# Refining a minibinder against a Cohaesibacter phage tail assembly chaperone

The starting design is a three-helix minibinder of 81 residues, set against a largely helical surface of the Cohaesibacter protein annotated as phage tail assembly chaperone protein, E, or 41 or 14. All structures and effects on binding described here are computational predictions, not measurements.

Target sequence, possibly a single domain: MQINELTGEVSVTLGGKDFTLQATLPRVAALMAELQISGLKQLHFMAAVHDPRLTYAGIKCLAGPDSKGAADGLLFGATSEEADAAIVAALAAGMPEAKSQPGKPGGEATASPSDA

Starting binder sequence: SSKLGRLTAILLVKILGYFETVDELKEFAKELQDYADGLKKSEKGSDFGMSKKEKKELIANIELIIKLIDKYREKMIAEAN

Predicted structure:
């Protein structure tokens, strides 16, 4: 699984098929419609608890047009953890910075030095 | 090191950034508990196609997140001093 932090694209292989996920506004709106939810908080919470209703819908709705059709034949099971990881990564990469900083790092300088 | 666990932690930190006050976090935790309680009271074992095992695991994950919110709220209070 590869995460492009500049674009928010997440590349993943599930069941031998390649997907590129991205949490664009239209795709997130389609995902919320499919899950019949009306709020981003609820969507992000479902991802954080690894809600199985999100696992398939998330791959289907967040996939770009080149890979979206591959979701129809996807069998879950041994790959569900990797699918959940890709959805979590895509949603996190698509989120803006926190509104008023209850404990978030600010800016890219969390990059502070070094990590690593 | 679990990849899903680390990515979930990053997502949770960003989710907590939606909340400006300790009271907002408290209300969110209450909403999550109401959801978990509703799942516990459902007579269908396979709501939306979930097995009874999957439903039990979902409830446990929700309750774990509630505990993490409570710990985060305690840290917010301590750091405000």

Binder helix 1 supplies much of the interface. Its L4, L7 and L11 cover a nonpolar target patch that includes A47, A48, A85, V88, A89 and A92, while its K14 and Y18 reach target M95. Helix 2 places L32 and Y35 against target F45, and helix 3 gathers L58, N61, I62 and I65 around target V49. Each candidate below mutates the best binder so far, called the incumbent.

Candidate 1. L11F+Y35H+I65Y alters all three helices. Beforehand, L11 touches target A47, A48, V88 and A92, Y35 meets target F45 and hydrogen-bonds to R53, and I65 rests on target V49. On a first look, the prediction is that binding improves, and this becomes the incumbent. In a shifted pose, F11 extends to target L43, H44, L91 and M95, H35 meets target F45 and V49, and Y65 meets target H44 and A48. The phenyl ring may fill the nonpolar patch better than leucine, although its contribution is not isolated.

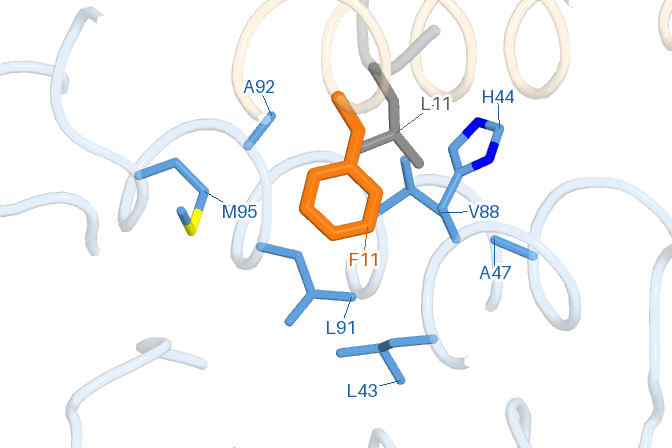
L11F near target L43, H44, L91 and M95, with the old side chain gray, the new one orange and target residues blue. In every panel, a dashed line is a polar contact in that particular model; the text counts only contacts that most of the models share.

Candidate 2. F28D+E31Y changes helix 2, where F28 lies against target K41 and H44, and E31 grazes target F45. The candidate is expected to fall far short of the incumbent in binding. No reliable pose emerges. Replacing a packed ring with a short, charged aspartate plausibly removes useful nonpolar surface.

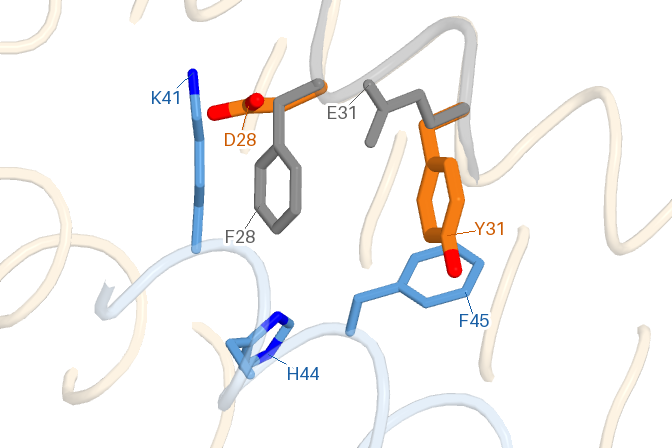
F28D+E31Y, overlaid on the earlier pose, beside target K41, H44 and F45.

Candidate 3. In K3M+I10V+Y18L+L58Y, the original K3 and I10 skim target A85 and A92 respectively, Y18 leans on target M95, and L58 touches target V49 and H50. Next to the incumbent, this candidate is predicted to bind far worse. Its placement is uncertain, so contacts cannot identify the cause.

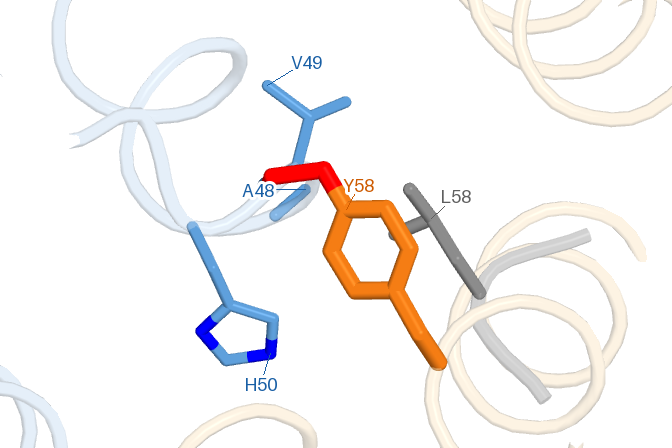
L58Y beside target A48, V49 and H50.

Candidate 4. L7F+G17A+Y18M+K75A mainly affects helix 1. L7 sits on target A85, V88 and A89, G17 brushes target A98, and Y18 meets target M95; K75, in helix 3, has no steady partner. The calculation predicts much weaker binding, with no dependable pose. Phenylalanine may be too bulky at position 7, though the other mutations could also be responsible.

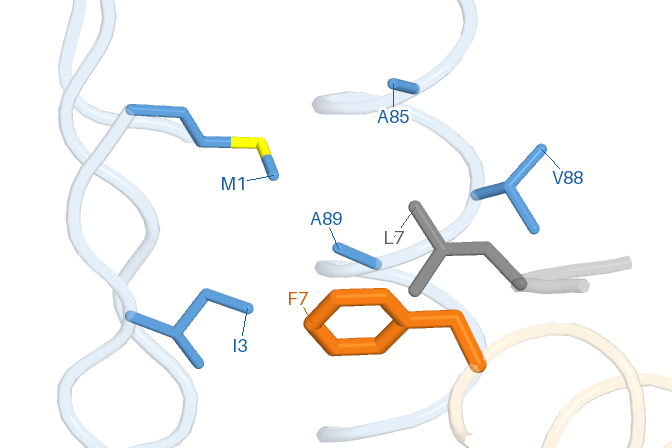
L7F, overlaid on the earlier pose, near target A85, V88 and A89.

Candidate 5. L12M+K14Q+F19Y spans helix 1 and the following loop. L12 touches target H44, F19 touches target K41, and K14 lies along target A92 and M95, hydrogen-bonding to the A92 backbone. Predicted affinity drops sharply, and the binder cannot be placed reliably. One possibility is that glutamine lacks the reach and charge that suit lysine to this site.

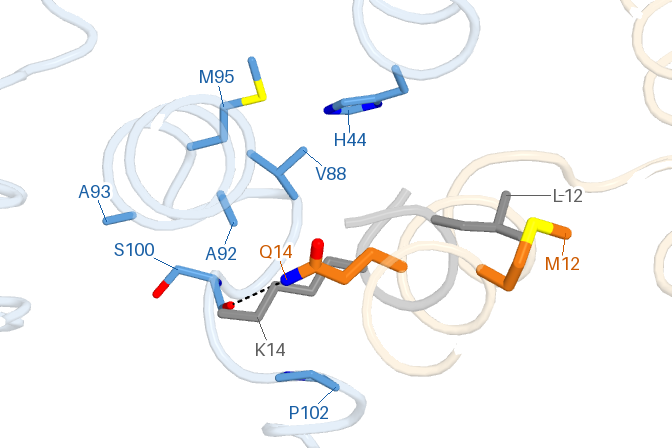
L12M+K14Q near target H44, A92 and M95.

Candidate 6. L7Y+T8S+E31T+L32F revisits L7 on the nonpolar patch. T8 touches target H44, A47 and A48, its backbone hydrogen-bonding to H44, while L32 and, faintly, E31 touch target F45. Binding is expected to fall well below the incumbent's. The pose shifts: Y7 trades target A85 for A92, S8 and T31 have no steady contacts, and F32 keeps target F45. Binder L4 also loses target H50 and D84, suggesting that the start of helix 1 is unseated.

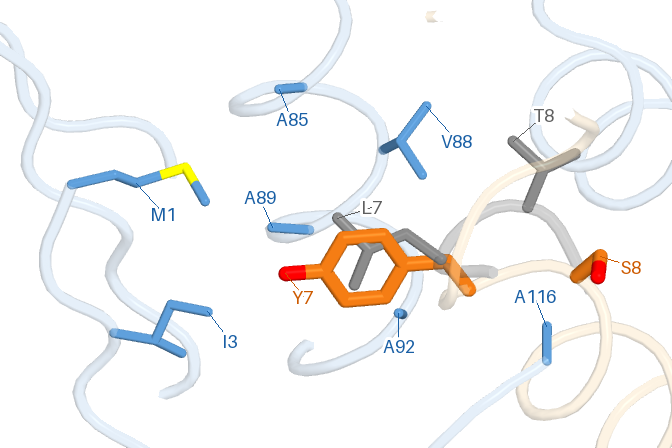
L7Y+T8S near target A85, V88, A89 and A92.

Candidate 7. I62T+K75E changes helix 3, where I62 only brushes target A48 and V49, and K75 makes no lasting contact. Compared with the incumbent, modelled binding is far worse, and no clear pose is found. Such sparse contacts do not explain so large a loss.

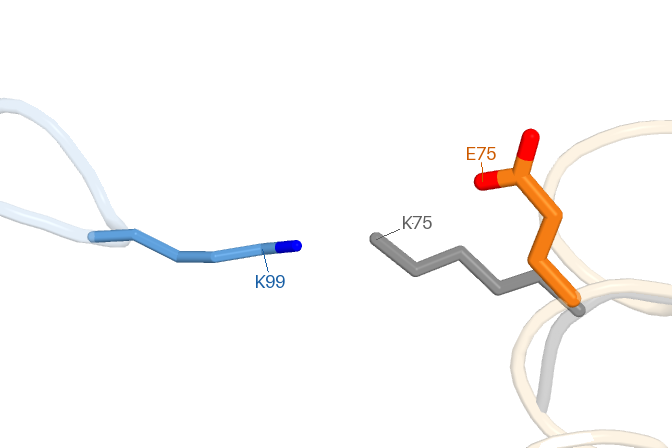
K75E, overlaid on the earlier pose, with target K99.

Candidate 8. Y18H+E31Q replaces the helix 1 tyrosine resting on target M95 and the helix 2 glutamate grazing target F45. The pair is predicted to strengthen binding and is carried forward. As the pose shifts, H18 meets target M95, P96 and A98 and hydrogen-bonds to the P96 backbone, while Q31 settles against target F45. The compact imidazole may suit the target loop, and a neutral amide may sit beside a phenyl ring more comfortably than a carboxylate.

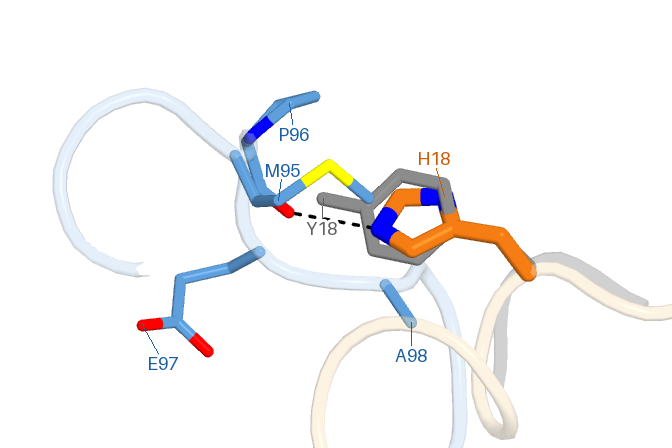
Y18H near target M95, P96 and A98, with the old binder overlaid on the new pose.

Candidate 9. Before T8Y+F11I+L32F+F48L, T8 touches target A48 and H50, and F11 covers target H44, A47, V88, L91 and A92. L32 meets target F45, and the binder's loop residue F48 grazes target P52. Computed affinity falls steeply. In an altered pose, Y8 meets target A48 and V88, I11 reaches only target V88 and A89, and L4 loses target H50, D84 and A85. Moving bulk from position 11 to position 8 may displace helix 1.

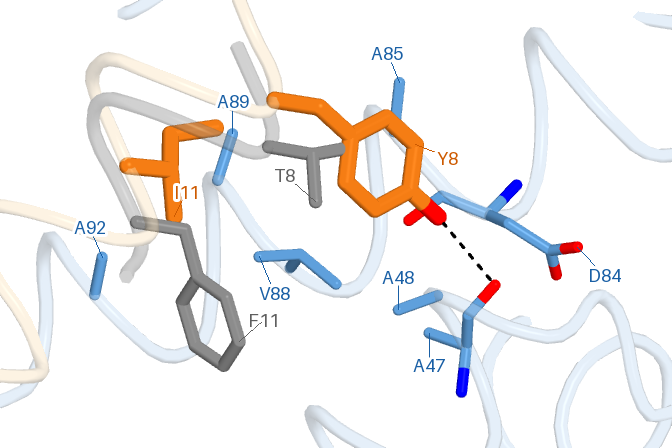
T8Y+F11I near target A48, V88 and A89.

Candidate 10. T8Y+K14F again replaces the threonine beside target A48 and H50, together with the lysine that hydrogen-bonds to the target A92 backbone. The candidate is expected to trail the incumbent by a wide margin in binding, and has no trustworthy pose. A phenyl side chain cannot donate that hydrogen bond, and tyrosine may crowd position 8.

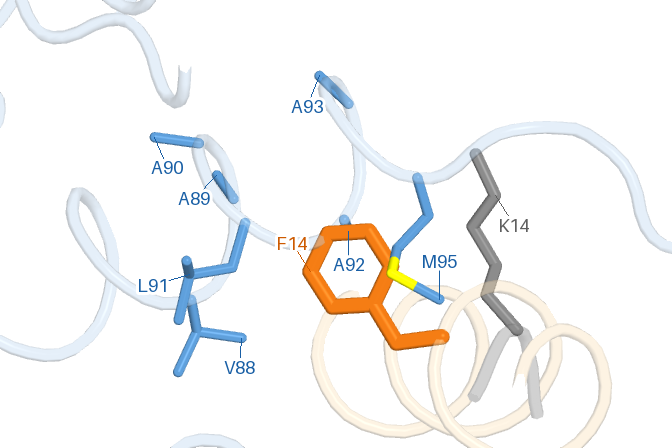
K14F, overlaid on the earlier pose, near target L91, A92 and M95.

Candidate 11. F48I+L58M+Y65E alters a loop and helix 3. F48 skims target P52, L58 rests on target V49, and Y65 lightly touches target A48 and H50. Against the incumbent, predicted binding is worse. I48 has no steady contact, M58 adds target H50, and E65 hydrogen-bonds to target H44. However, the pose shifts and H18 loses its bond to target P96, so local gains may be outweighed elsewhere.

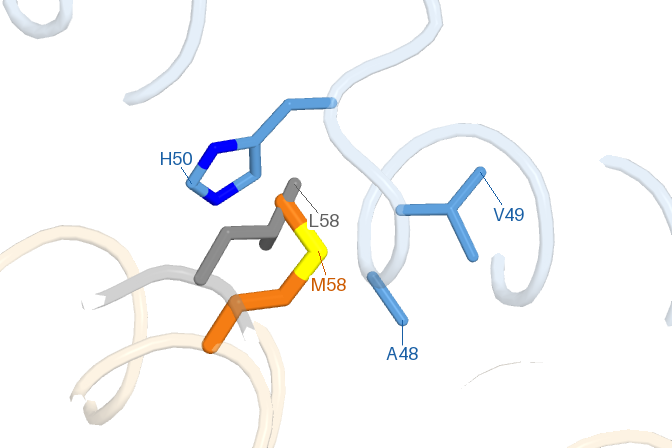
L58M beside target A48, V49 and H50.

Candidate 12. In I10K+G17P+F28Y+E79A, the original I10 and E79 lack steady contacts, G17 grazes target A98, and F28 lies on target H44 and F45. The calculation predicts stronger binding, making this the incumbent. The pose adjusts, and K10 forms a salt bridge with target E5. Y28 keeps the ring contacts, adds target K41, and hydrogen-bonds to target H44 and the F45 backbone. Since P17 makes only glancing contact and A79 nothing steady, K10 and Y28 are the likelier contributors.

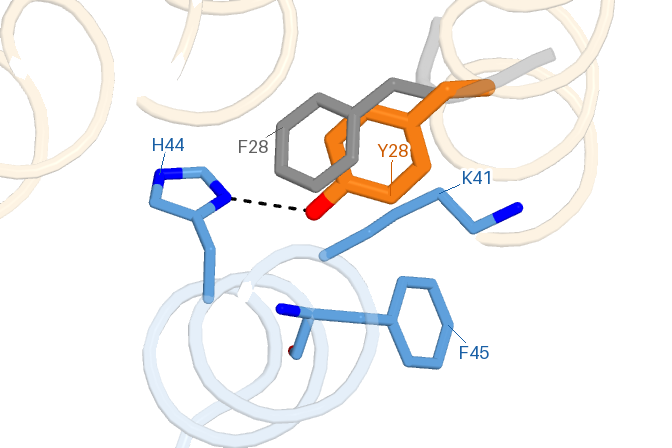
F28Y beside target K41, H44 and F45.

Candidate 13. L7F+F11R+L58E+I62L changes helices 1 and 3. L7 touches target A85 and A89, while F11 sits among target L43, H44, L91 and A92. L58 meets target V49 and H50, and I62 brushes target A48. Predicted affinity is greatly reduced, and the pose is unresolved. Charged groups at positions 11 and 58 probably pay to shed water against these largely nonpolar surfaces.

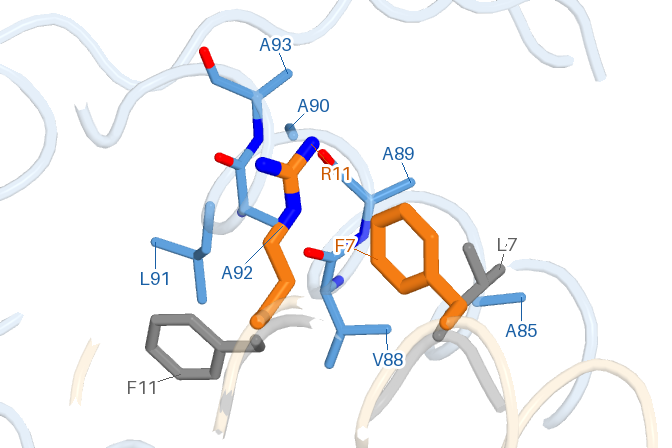
L7F+F11R, overlaid on the earlier pose, near target A85, A89, L91 and A92.

Candidate 14. S2A+K14R replaces a loop serine grazing target E81 and the lysine now hydrogen-bonded to the backbones of target A92 and M95. The candidate is expected to bind about as well as the incumbent, which is retained. A2 has no steady contact, and R14 preserves both bonds, suggesting that either long, positively charged donor can serve.

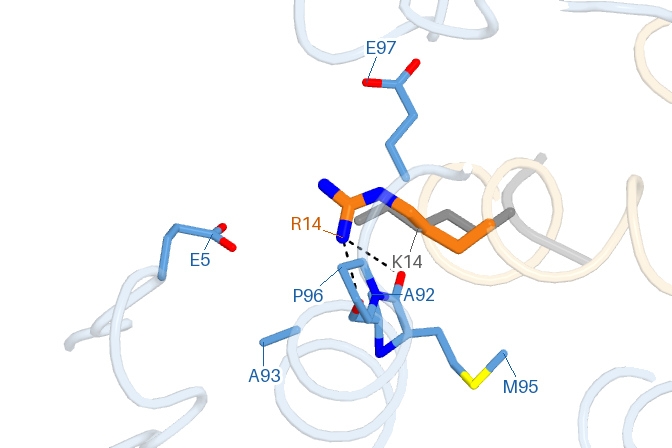
K14R near target A92, M95 and P96.

Candidate 15. L4Y+L7M+Y28L replaces L4, against target H50, E81, D84 and A85; L7, against target A85 and A89; and Y28, bonded to target H44 and F45. Next to the incumbent, it binds worse in the prediction. In a shifted pose, Y4 hydrogen-bonds to the target A47 backbone and M7 adds target M1 and V88, but L28 retains only target K41. Losing the ring and hydroxyl at position 28 may outweigh those gains.

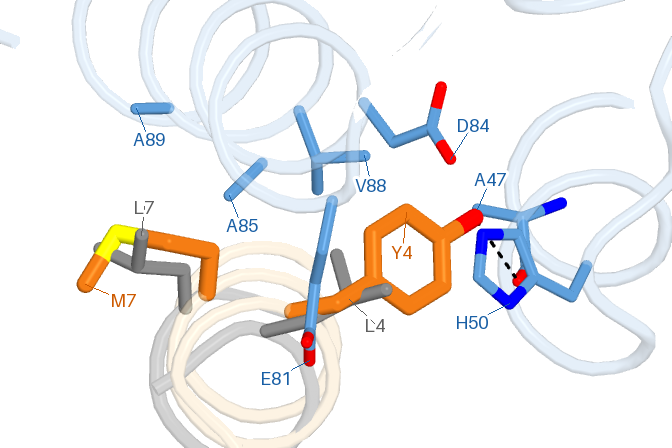
L4Y+L7M near target A47, H50, A85 and V88.

Candidate 16. F11L+H35F+Y65H changes F11, among target L43, H44, L91 and A92; H35, on target F45 and V49; and Y65, on target H44 and A48. The set is predicted to weaken binding. F35 keeps the same partners, but L11 trades target L43 for V88, and H65 loses target A48. The smaller side chains at positions 11 and 65 may fill the interface less completely.

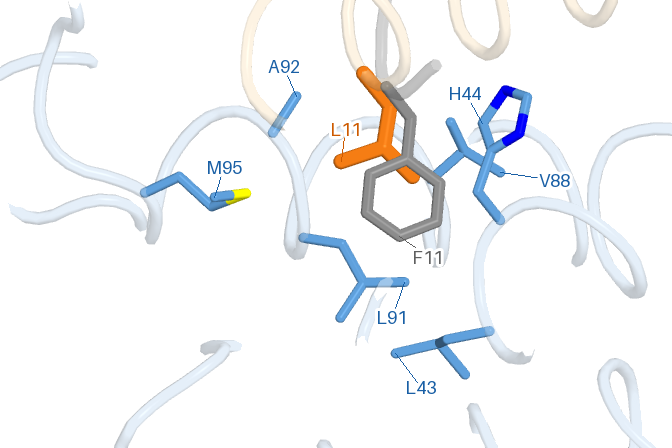
F11L near target L43, H44, V88, L91 and A92.

Candidate 17. Before K3Y+K14M+F19L+Q31S, K3 skims target M1, K14 bonds to the target backbone at A92 and M95, F19 meets target K41, and Q31 meets target F45. Computed affinity is far lower, with no credible pose. Methionine's side chain cannot donate lysine's hydrogen bonds, which may account for part of the loss.

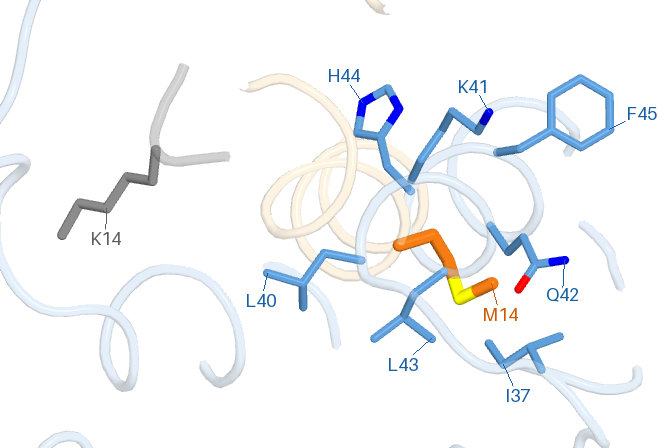
K14M, overlaid on the earlier pose, with target L40, K41, H44 and F45.

Candidate 18. K10I+Y28F restores two starting residues, replacing the lysine paired with target E5 and the tyrosine bonded to target H44 and F45. The candidate is expected to fall short of the incumbent in binding. I10 has no steady partner, and F28 touches target H44 and F45 without hydrogen bonds. A new salt bridge from binder E24 to target K41 apparently does not compensate. This supports the K10 and Y28 pair without separating their roles.

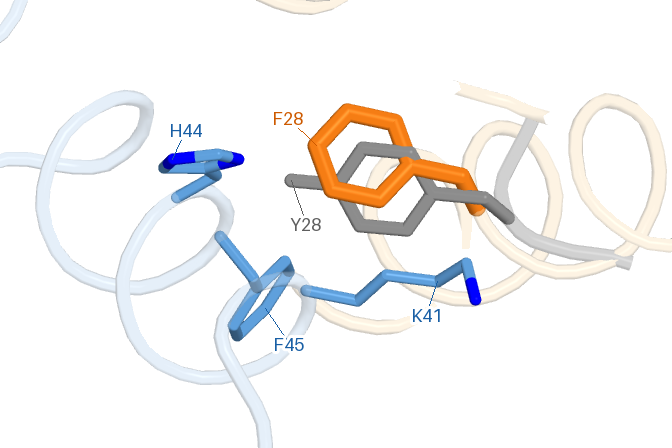
Y28F beside target K41, H44 and F45.

Candidate 19. L4Y+Y28F enlarges the leucine against target H50, E81, D84 and A85 and removes the hydroxyl beside target H44 and F45. Relative to the incumbent, modelled binding is far worse. The pose moves, Y4 keeps only target E81, and F28 again lacks hydrogen bonds. Y4 packs extensively in candidate 15, so its fit seems to depend on the accompanying mutations.

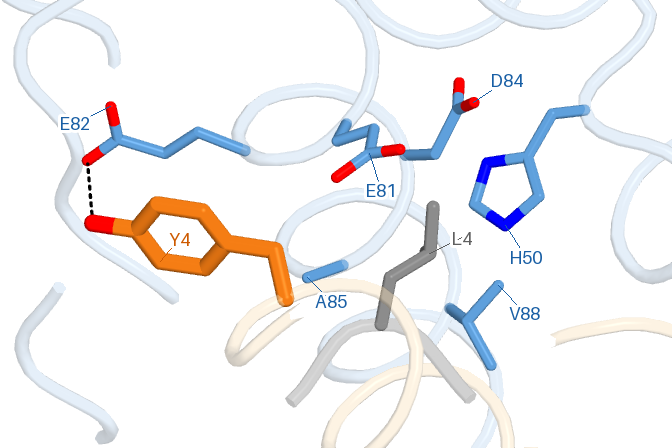
L4Y near target H50, E81, D84 and A85.

The best design overall is candidate 12, which accumulates L11F+Y35H+I65Y, Y18H+E31Q and I10K+G17P+F28Y+E79A. It is predicted to bind far better than the starting design, through a confidently modelled interface.

Final binder sequence: SSKLGRLTAKFLVKILPHFETVDELKEYAKQLQDHADGLKKSEKGSDFGMSKKEKKELIANIELYIKLIDKYREKMIAAAN

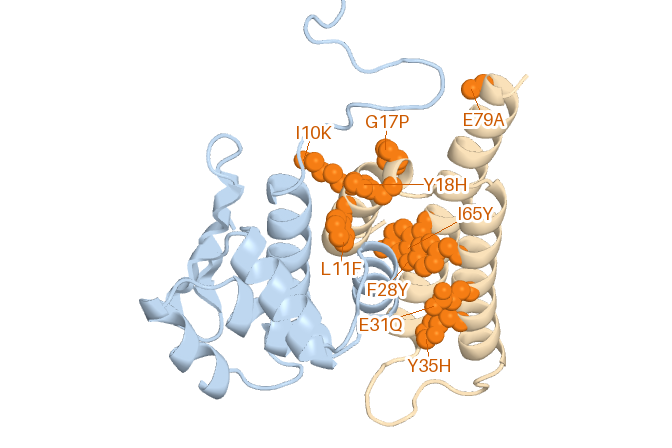
The final complex, with the target pale blue, the binder pale orange and side chains that differ from the start as orange spheres.

The predictions favor a binder whose first helix matches the target's nonpolar patch, with leucines at positions 4 and 7 over target A85, a compact threonine at 8, and phenylalanine at 11 among target L43, H44, L91 and A92. Polar interactions border this core: lysine at 10 pairs with target E5, lysine or arginine at 14 bonds to the target backbone at A92 and M95, and tyrosine at 28 offers both ring and hydroxyl to target H44 and F45. Binder H18 rests on target L40 and M95, binder Q31, L32 and H35 surround target F45, and binder L58 and Y65 hold helix 3 near target V49 and A48.

The predictions disfavor candidates with aromatic bulk at binder positions 4, 7 or 8, smaller side chains at 11, 28 or 65, charge at 11, 28, 58 or 65, or an uncharged residue at 14. Because these mutations all appear in combinations, each preference is an inference about what this target accepts.